User: The target is a DNA transposition protein from Rhodospirillaceae.

Target sequence: MKARGDTRTLSLLDWEPPPVVHRFDSEQVRAASLRAQVSKAVALALRDCPRSREDIAEAMSLYLGEAVGAGTLDAYASESREDRVINVVRLAALIHATGDMRLLQMLAEPFGHMVVEARHREDIEEIIDLDRRAEVADYLDQLDQRIETRRRRRRGAR

Starting minibinder: NKELKKLIKLLKKYEKKFKKAQKKYNKYLKEYNKYIKKGGKPSSRKAIILQLRLQYARFKLKKLSKKIKIVLKKLEKEIEKEEKKQ

Folding the sequences together gives this model.
């Protein structure tokens, strides 16, 4: 509610429950370039994962069928190593190894998509249908207003 | 100017939609915070539905904000064209 002028909501927003859409804090991944932003996101995913870098690298290697070293993960996490941007195949392996869906949401966000667990599909579809219904209701209200305006004009013209 | 009238009408349309979506976002946020404050669990179905509603409204607001910015840029350019014709 700070963005809406209610300061009491700020303390509630500081404590947030697990959301249905998992996002990095925008300040923690704010960067001058997309490459730097991705490096910051990888660093946060590695930091927040309870597994060691070695365990993550091993899980990625098994998933890919090719060797990925722990030092390679450190390079991907470095903002200063712009030449070492993680590729999409290794990003998928990192998501697999960490379970961190914030990495996928970061890619989806600019395109207006949200990543949610599949179990929410029916609830999302209902929410979308309700929004569509509200839009139709608004259009009907607009038509009612146009009809009443025309009727008032006829009465006034006499 | 016909293009200016078109852009102003479109801007008013998007601003109206933005205000509606903002009201919905604020409503669901207030309802969510009230539910949690009263001891509601974030993992409960009610909390999950409210979170989904908030996320949907957030994306709608973001989309409308982009559309408004584009229309404002077009409006600014069209006003500059009209000023140069004088």
């Amino acid at each position: 509610m700070k963005a809406r002028g209610d300061t009491r909501t700020l303390s509630l927003l500081d404590w947030e429950p697990p959301p249905v859409v998992h996002r990095f804090d925008s300040e923690q991944v704010r960067a001058a370039s997309l490459r730097a932003q991705v490096s910051k996101a990888v660093a946060l995913a590695l930091r927040d994962c309870p597994r060691s870098r070695e365990d993550i690298a091993e899980a990625m290697s098994l998933y890919l069928g090719e060797a990925v070293g722990a030092g390679t993960l450190d390079a991907y996490a470095s903002e200063s190593r712009e030449d070492r941007v993680i590729n999409v195949v290794r990003l998928a392996a990192l998501i697999h190894a960490t379970g961190d869906m914030r990495l996928l949401q970061m890619l989806a966000e600019p395109f207006g998509h949200m990543v949610v667990e599949a179990r929410h599909r029916e609830d999302i579809e209902e929410i979308i249908d309700l929004d569509r219904r509200a839009e139709v209701a608004d259009y009907l209200d607009q038509l009612d207003q146009r009809i009443e305006t025309r009727r008032r004009r006829r009465r006034g013209a006499r | 100017n016909k293009e200016l009238k078109k852009l102003i009408k479109l801007l008013k349309k998007y601003e109206k939609k933005f205000k509606k979506a903002q009201k919905k976002y604020n409503k669901y946020l207030k309802e969510y915070n009230k539910y949690i404050k009263k001891g509601g669990k974030p993992s409960s179905r009610k909390a999950i539905i409210l979170q989904l509603r908030l996320q949907y409204a957030r994306f709608k607001l973001k989309k409308l904000s982009k559309k408004i910015k584009i229309v404002l840029k077009k409006l600014e350019k069209e006003i500059e064209k009209e000023e140069k014709k004088q």

All structures and binding effects discussed here are computed, not measured.

The first candidate mutates the binder with N26R+L52I+Q55M. N26 has no lasting contact, L52 nestles among target V20, H120, I124 and I127, and Q55 touches target V21 and hydrogen-bonds to R23. What happens?

Expert: Predicted affinity falls sharply, and the binder cannot be placed reliably. Reshaping a well-surrounded leucine or removing a hydrogen bond could be responsible. The starting design remains the baseline.

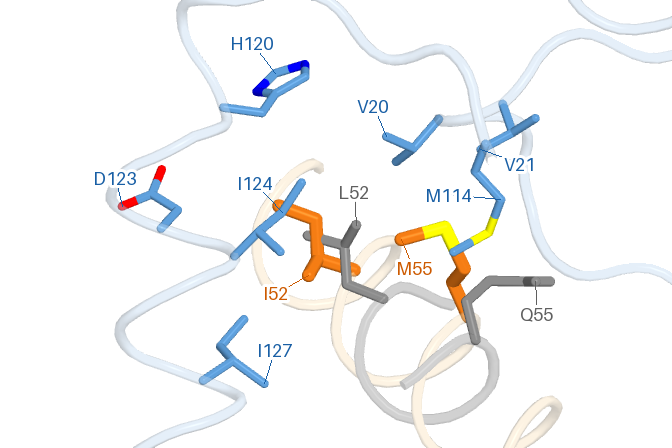
L52I+Q55M near target V20, V21, H120, I124 and I127, with old side chains gray, new ones orange and target residues blue. The close-ups each come from a single predicted structure, whose polar contacts are dashed; the text goes by what most predictions agree on, which may be fewer bonds.

User: What about R45Y+L52V+Y56I? On helix 2, R45 salt-bridges target D123, L52 has its mostly nonpolar surroundings, and Y56 lies against target I127 and I128, hydrogen-bonding to D131.

Expert: This is expected to hurt badly, leaving no trustworthy complex. It removes a charge pair and shrinks two side chains facing one target helix, any of which may matter.

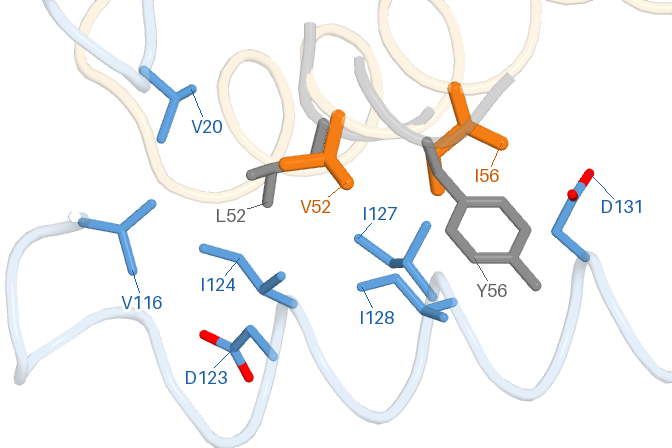
L52V+Y56I beside target V20, I124, I127, I128 and D131.

User: And L29F+R53W? L29, on helix 1, has no regular partner, while R53 leans on target I127.

Expert: Predicted affinity rises, making this the baseline. F29 grazes target W15, and W53 covers target I127 and L130. The broad indole probably suits that nonpolar patch better than arginine, though neither mutation is tested alone.

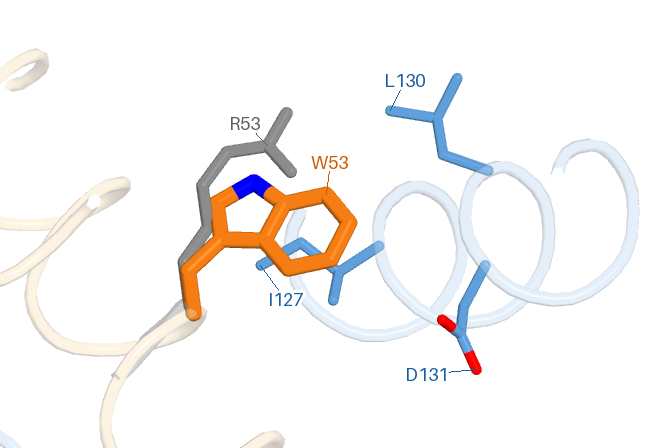
R53W with target I127, L130 and D131.

User: How does F29Y+N33F fare? F29 only brushes target W15, and N33 has no steady contact.

Expert: Predicted affinity is essentially unchanged, so the baseline stays. Y29 meets target L12 and F33 finds no partner, so the extra aromatic surface apparently adds little.

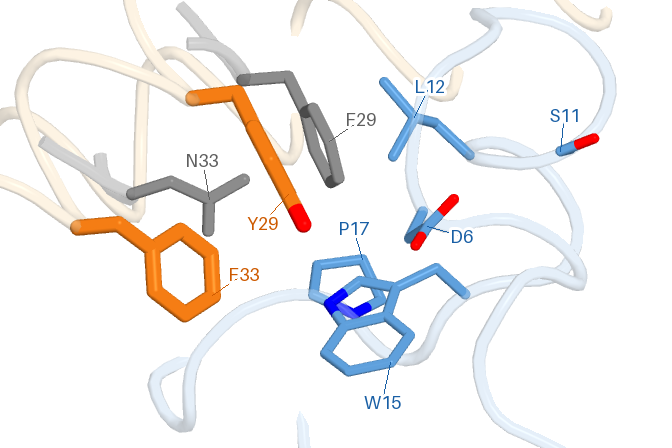
F29Y+N33F with target L12, W15 and P17.

User: Next is Y32W+R45E. Y32 rests on target P18, and R45 pairs with target D123.

Expert: It is expected to reduce affinity greatly, with no dependable placement, and is dropped. Glutamate would put a negative charge beside target D123, a likely penalty, though the bulkier W32 may contribute.

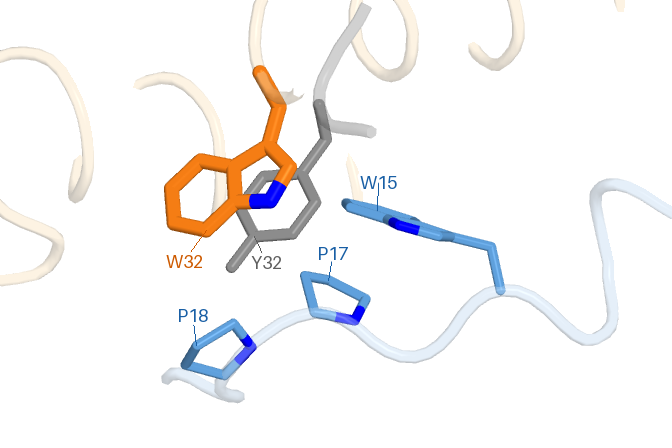
Y32W near target W15, P17 and P18.

User: What does Q22K+R58Y+L61I do? Q22 and L61 lack stable contacts. R58 salt-bridges target E109 but sits against the positively charged target R23.

Expert: It is expected to help and becomes the baseline. Y58 contacts target P17 and R23 and hydrogen-bonds to E109, plausibly relieving repulsion while keeping a polar link. K22 reaches target W15, and I61 meets both W15 and P17. The binder shifts, bringing its E15 and F18 onto target L12 while its Q51 and L52 leave target V20. Credit belongs to the set.

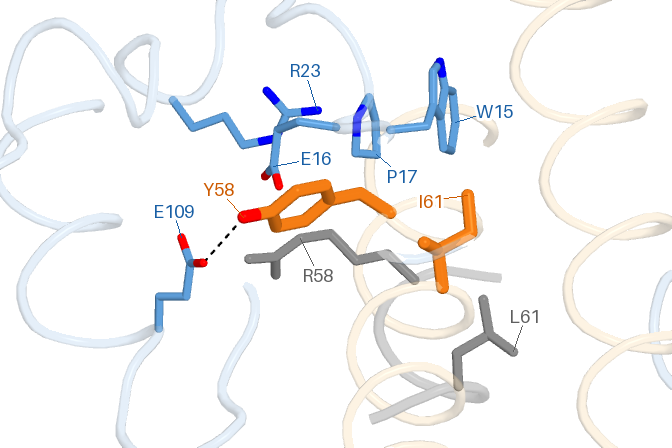
R58Y+L61I among target W15, P17, R23 and E109.

User: What of I8E+L54M+K62R? I8 has no target partner, L54 touches target V20, and K62 salt-bridges target E16.

Expert: Predicted affinity falls, so the baseline holds. E8 stays unengaged, M54 loses target V20, and R62 pairs with target E109 instead. Binder Y25, Q51 and F59 each lose a contact too, suggesting a looser fit.

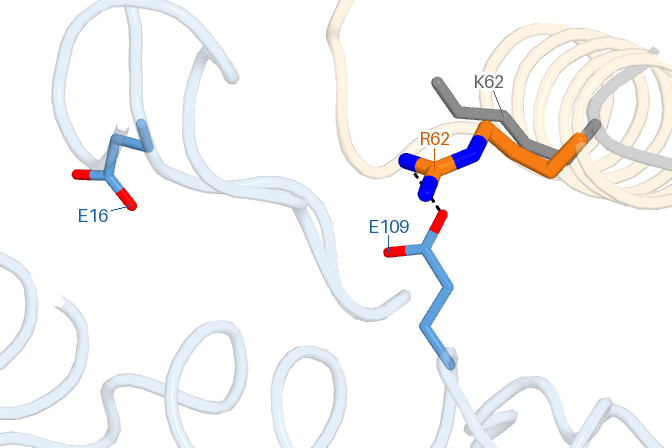
K62R with target E16 and E109.

User: And I8E+A57L? Neither original residue contacts the target consistently.

Expert: This pair is expected to enhance affinity and is carried forward as the baseline. L57 just reaches target D131, while E8 has no partner. These contacts do not explain the gain.

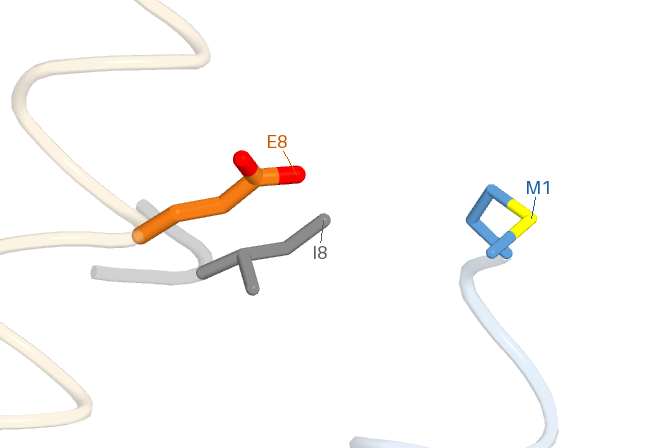
I8E with target M1.

User: How about R45M+Q55K+Y58M? R45 pairs with target D123. Q55 touches target H22 and M114 and hydrogen-bonds to the V115 backbone. Y58 spans target P17, R23 and E109.

Expert: Predicted affinity falls steeply, no convincing complex emerges, and the baseline stands. Methionine cannot reproduce the salt bridge or tyrosine's hydroxyl bond, and lysine may fit glutamine's site poorly.

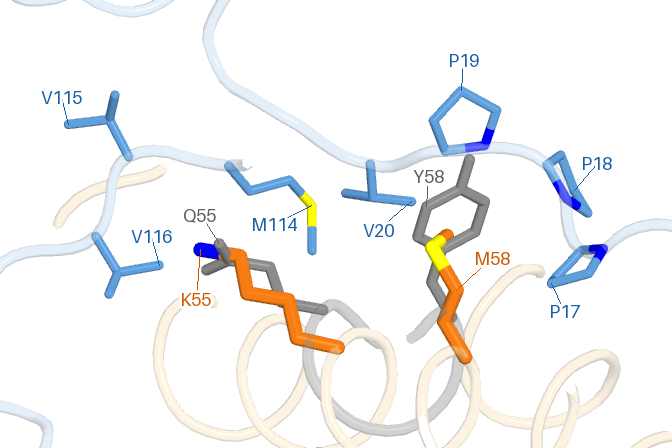
Q55K+Y58M near target P17, V20, M114 and V115.

User: What happens with N26M+W53Y? N26 skims target W15, and W53 covers target I127, L130 and D131.

Expert: The pair is expected to hurt and is set aside. M26 engages target W15 and P18, and binder K62 gains a salt bridge to target E16, but Y53 retains only target I127. The smaller ring's lost coverage probably outweighs those additions.

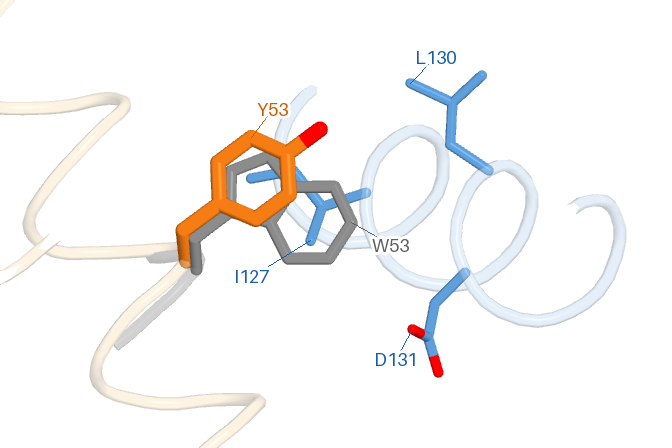
W53Y against target I127, L130 and D131.

User: Consider L52H+Y56H+Y58R. L52 sits among target V116, H120, D123, I124 and I127. Y56 meets target I127, I128 and D131, and Y58 lies by target R23, bonding to E109.

Expert: This is expected to reduce affinity severely, and the binder's position becomes uncertain. Polar histidines likely suit the isoleucine-rich surface poorly, and arginine could restore repulsion with target R23. The baseline stays.

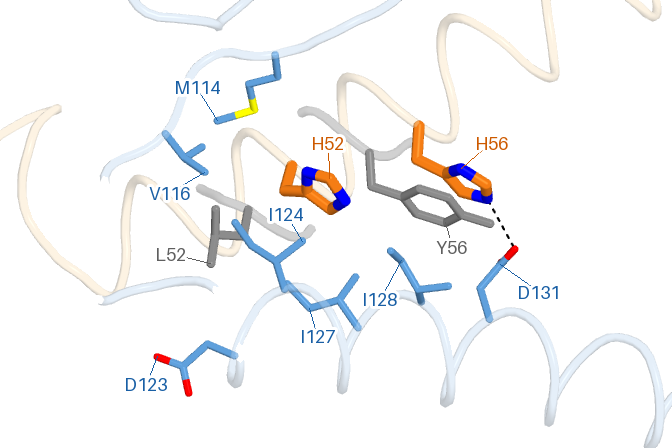
L52H+Y56H beside target V116, I124, I127, I128 and D131.

User: And K22L+N26H? K22 lies along target W15, which N26 touches lightly.

Expert: Predicted affinity falls, and neither mutation is kept. Both positions disengage, binder F18 loses target W15, and binder E15 loses its bond to target T9 and contact with L12. Lysine's long chain may help hold helix 1 against the tryptophan.

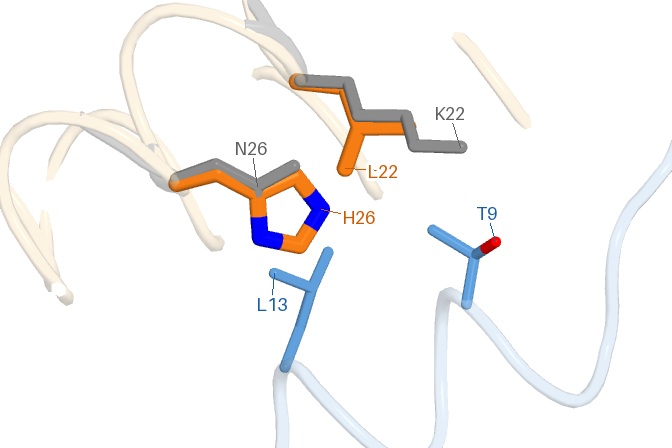
K22L+N26H with target T9 and L13, the old binder overlaid on the new pose.

User: What about Y58K+F59Y? Y58 contacts target P17, R23 and E109, while F59 fits among target Q105, E109, G112, H113 and M114.

Expert: It is expected to hurt, leaving the baseline in place. Y59 hydrogen-bonds to target R23, Q105, E109 and the H113 backbone, but K58 brings positive charge near target R23. The binder shifts, gaining contacts at target P17 and V20 while its E15 leaves target T9 and L12. The new bonds apparently cannot offset the repulsion and lost contacts.

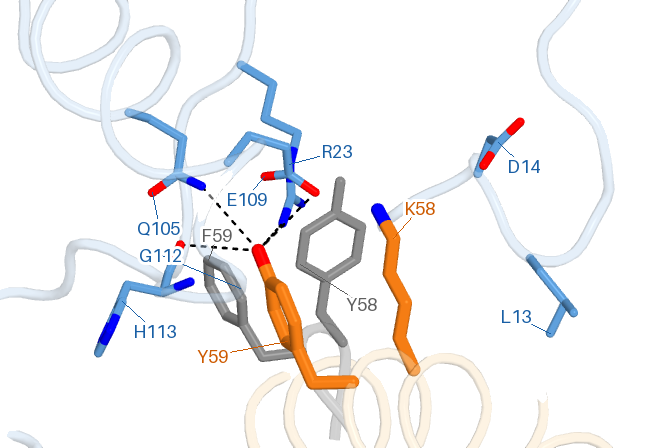
Y58K+F59Y around target R23, Q105, E109, G112 and H113.

User: How does K60Y+S65V do? K60 salt-bridges target D131 and E135, and S65 grazes target L13.

Expert: These mutations are expected to reduce affinity and are discarded. V65 settles against target L13, but Y60 only brushes target D131, and binder L52, Q55 and F59 each shed a contact. That acidic patch probably favors a positive charge.

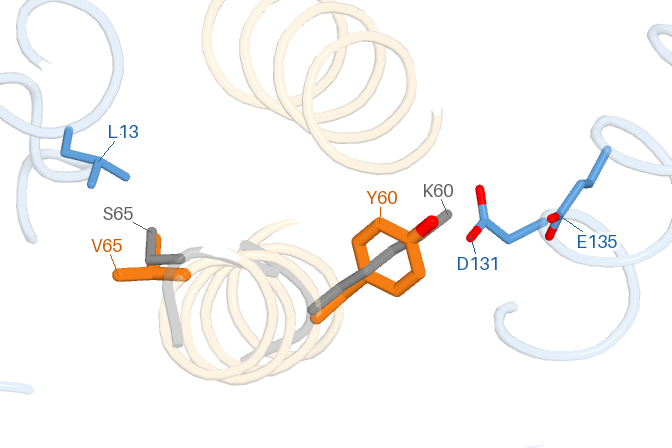
K60Y+S65V with target L13, D131 and E135.

User: Next comes K17Y+Y32M+W53V. K17 is marginally in contact with target E135, Y32 rests on target V20, and W53 spans target I127, L130 and D131.

Expert: Predicted affinity falls a long way, with no reliable binding arrangement, so the baseline holds. Valine would cover far less than tryptophan, though the other mutations may share the blame.

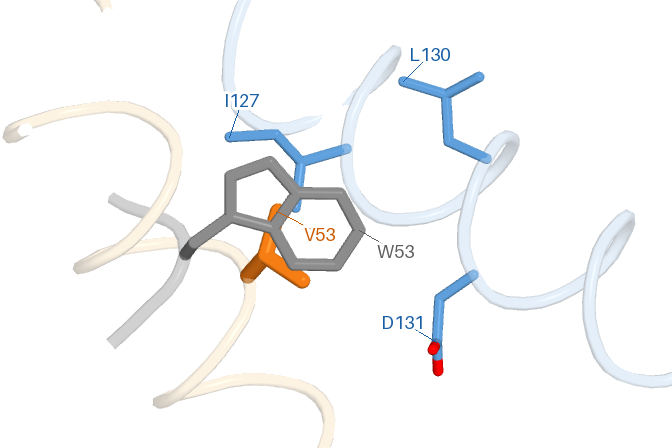
W53V with target I127, L130 and D131, the variant overlaid on the earlier design's pose.

User: And L54W+Y58F? L54 touches target V20, while Y58 lies against target P17 and R23 and hydrogen-bonds to E109.

Expert: This is expected to hurt greatly and is not adopted. W54 finds no steady partner, and F58 only skims target R23 and E109. The binder shifts, its P42 and Q51 reaching target P17 and V20 as its E15 leaves target T9 and L12. Either the missing hydroxyl or tryptophan's bulk could be the cause.

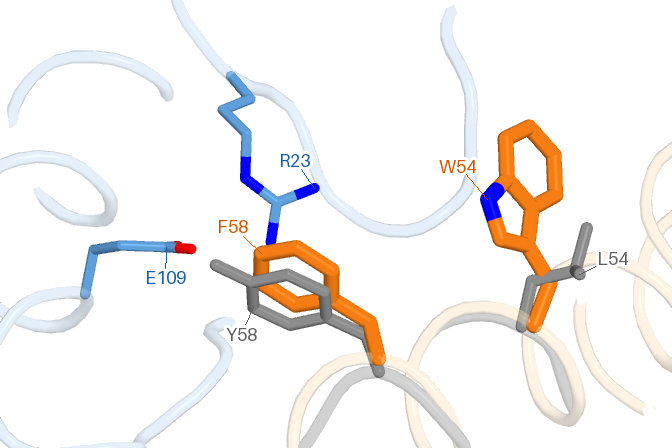
L54W+Y58F with target R23 and E109, the old binder overlaid on the new pose.

User: What does L11K+E76L do? L11 brushes target T9, and E76 has no lasting contact.

Expert: Predicted affinity stays about level, and so the baseline is retained. K11 salt-bridges target D6, while L76 stays unengaged. A charge pair at the interface's edge may add little because water competes for it.

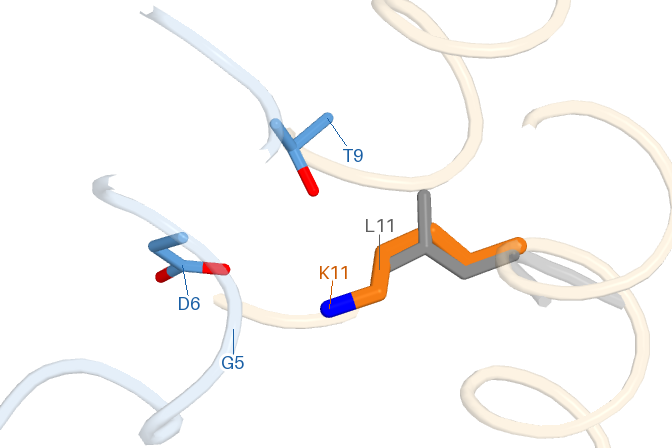
L11K near target G5, D6 and T9.

User: Which design is best overall?

Expert: The baseline carrying I8E+Q22K+L29F+R53W+A57L+R58Y+L61I, with a confidently modelled interface and far higher predicted affinity than the start.

Its sequence: NKELKKLEKLLKKYEKKFKKAKKKYNKYFKEYNKYIKKGGKPSSRKAIILQLWLQYLYFKIKKLSKKIKIVLKKLEKEIEKEEKKQ

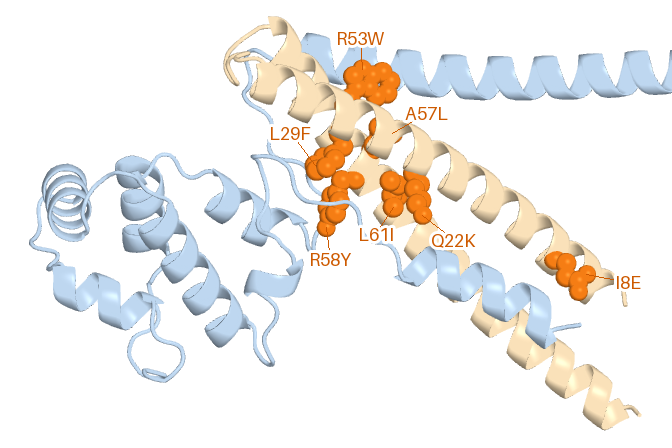
The final complex, with the target pale blue, the binder pale orange and side chains that differ from the start as orange spheres.

User: What does this target want from a binder?

Expert: The predictions favor a nonpolar core on binder helix 2, with leucine at 52, tryptophan at 53 and tyrosine at 56 covering target I124, I127, I128 and L130. Positive charges at binder 24, 45 and 60 flank it, meeting target D123, D131 and E135. Nearby, binder Q55 bonds to the target V115 backbone, F59 fits against target G112 to M114, and Y58 offers target R23 a neutral ring and E109 a hydroxyl. Binder E15, F18, K22, Y25, F29, L54 and I61 hold the target stretch from T9 to V20, mostly through nonpolar contact.

The predictions disfavor smaller or more polar core residues, loss of the positive charge at binder 45 or 60, a positive charge at binder 58, and new contacts that come at the cost of established ones. Because every candidate combines mutations, these preferences at individual positions remain inferences.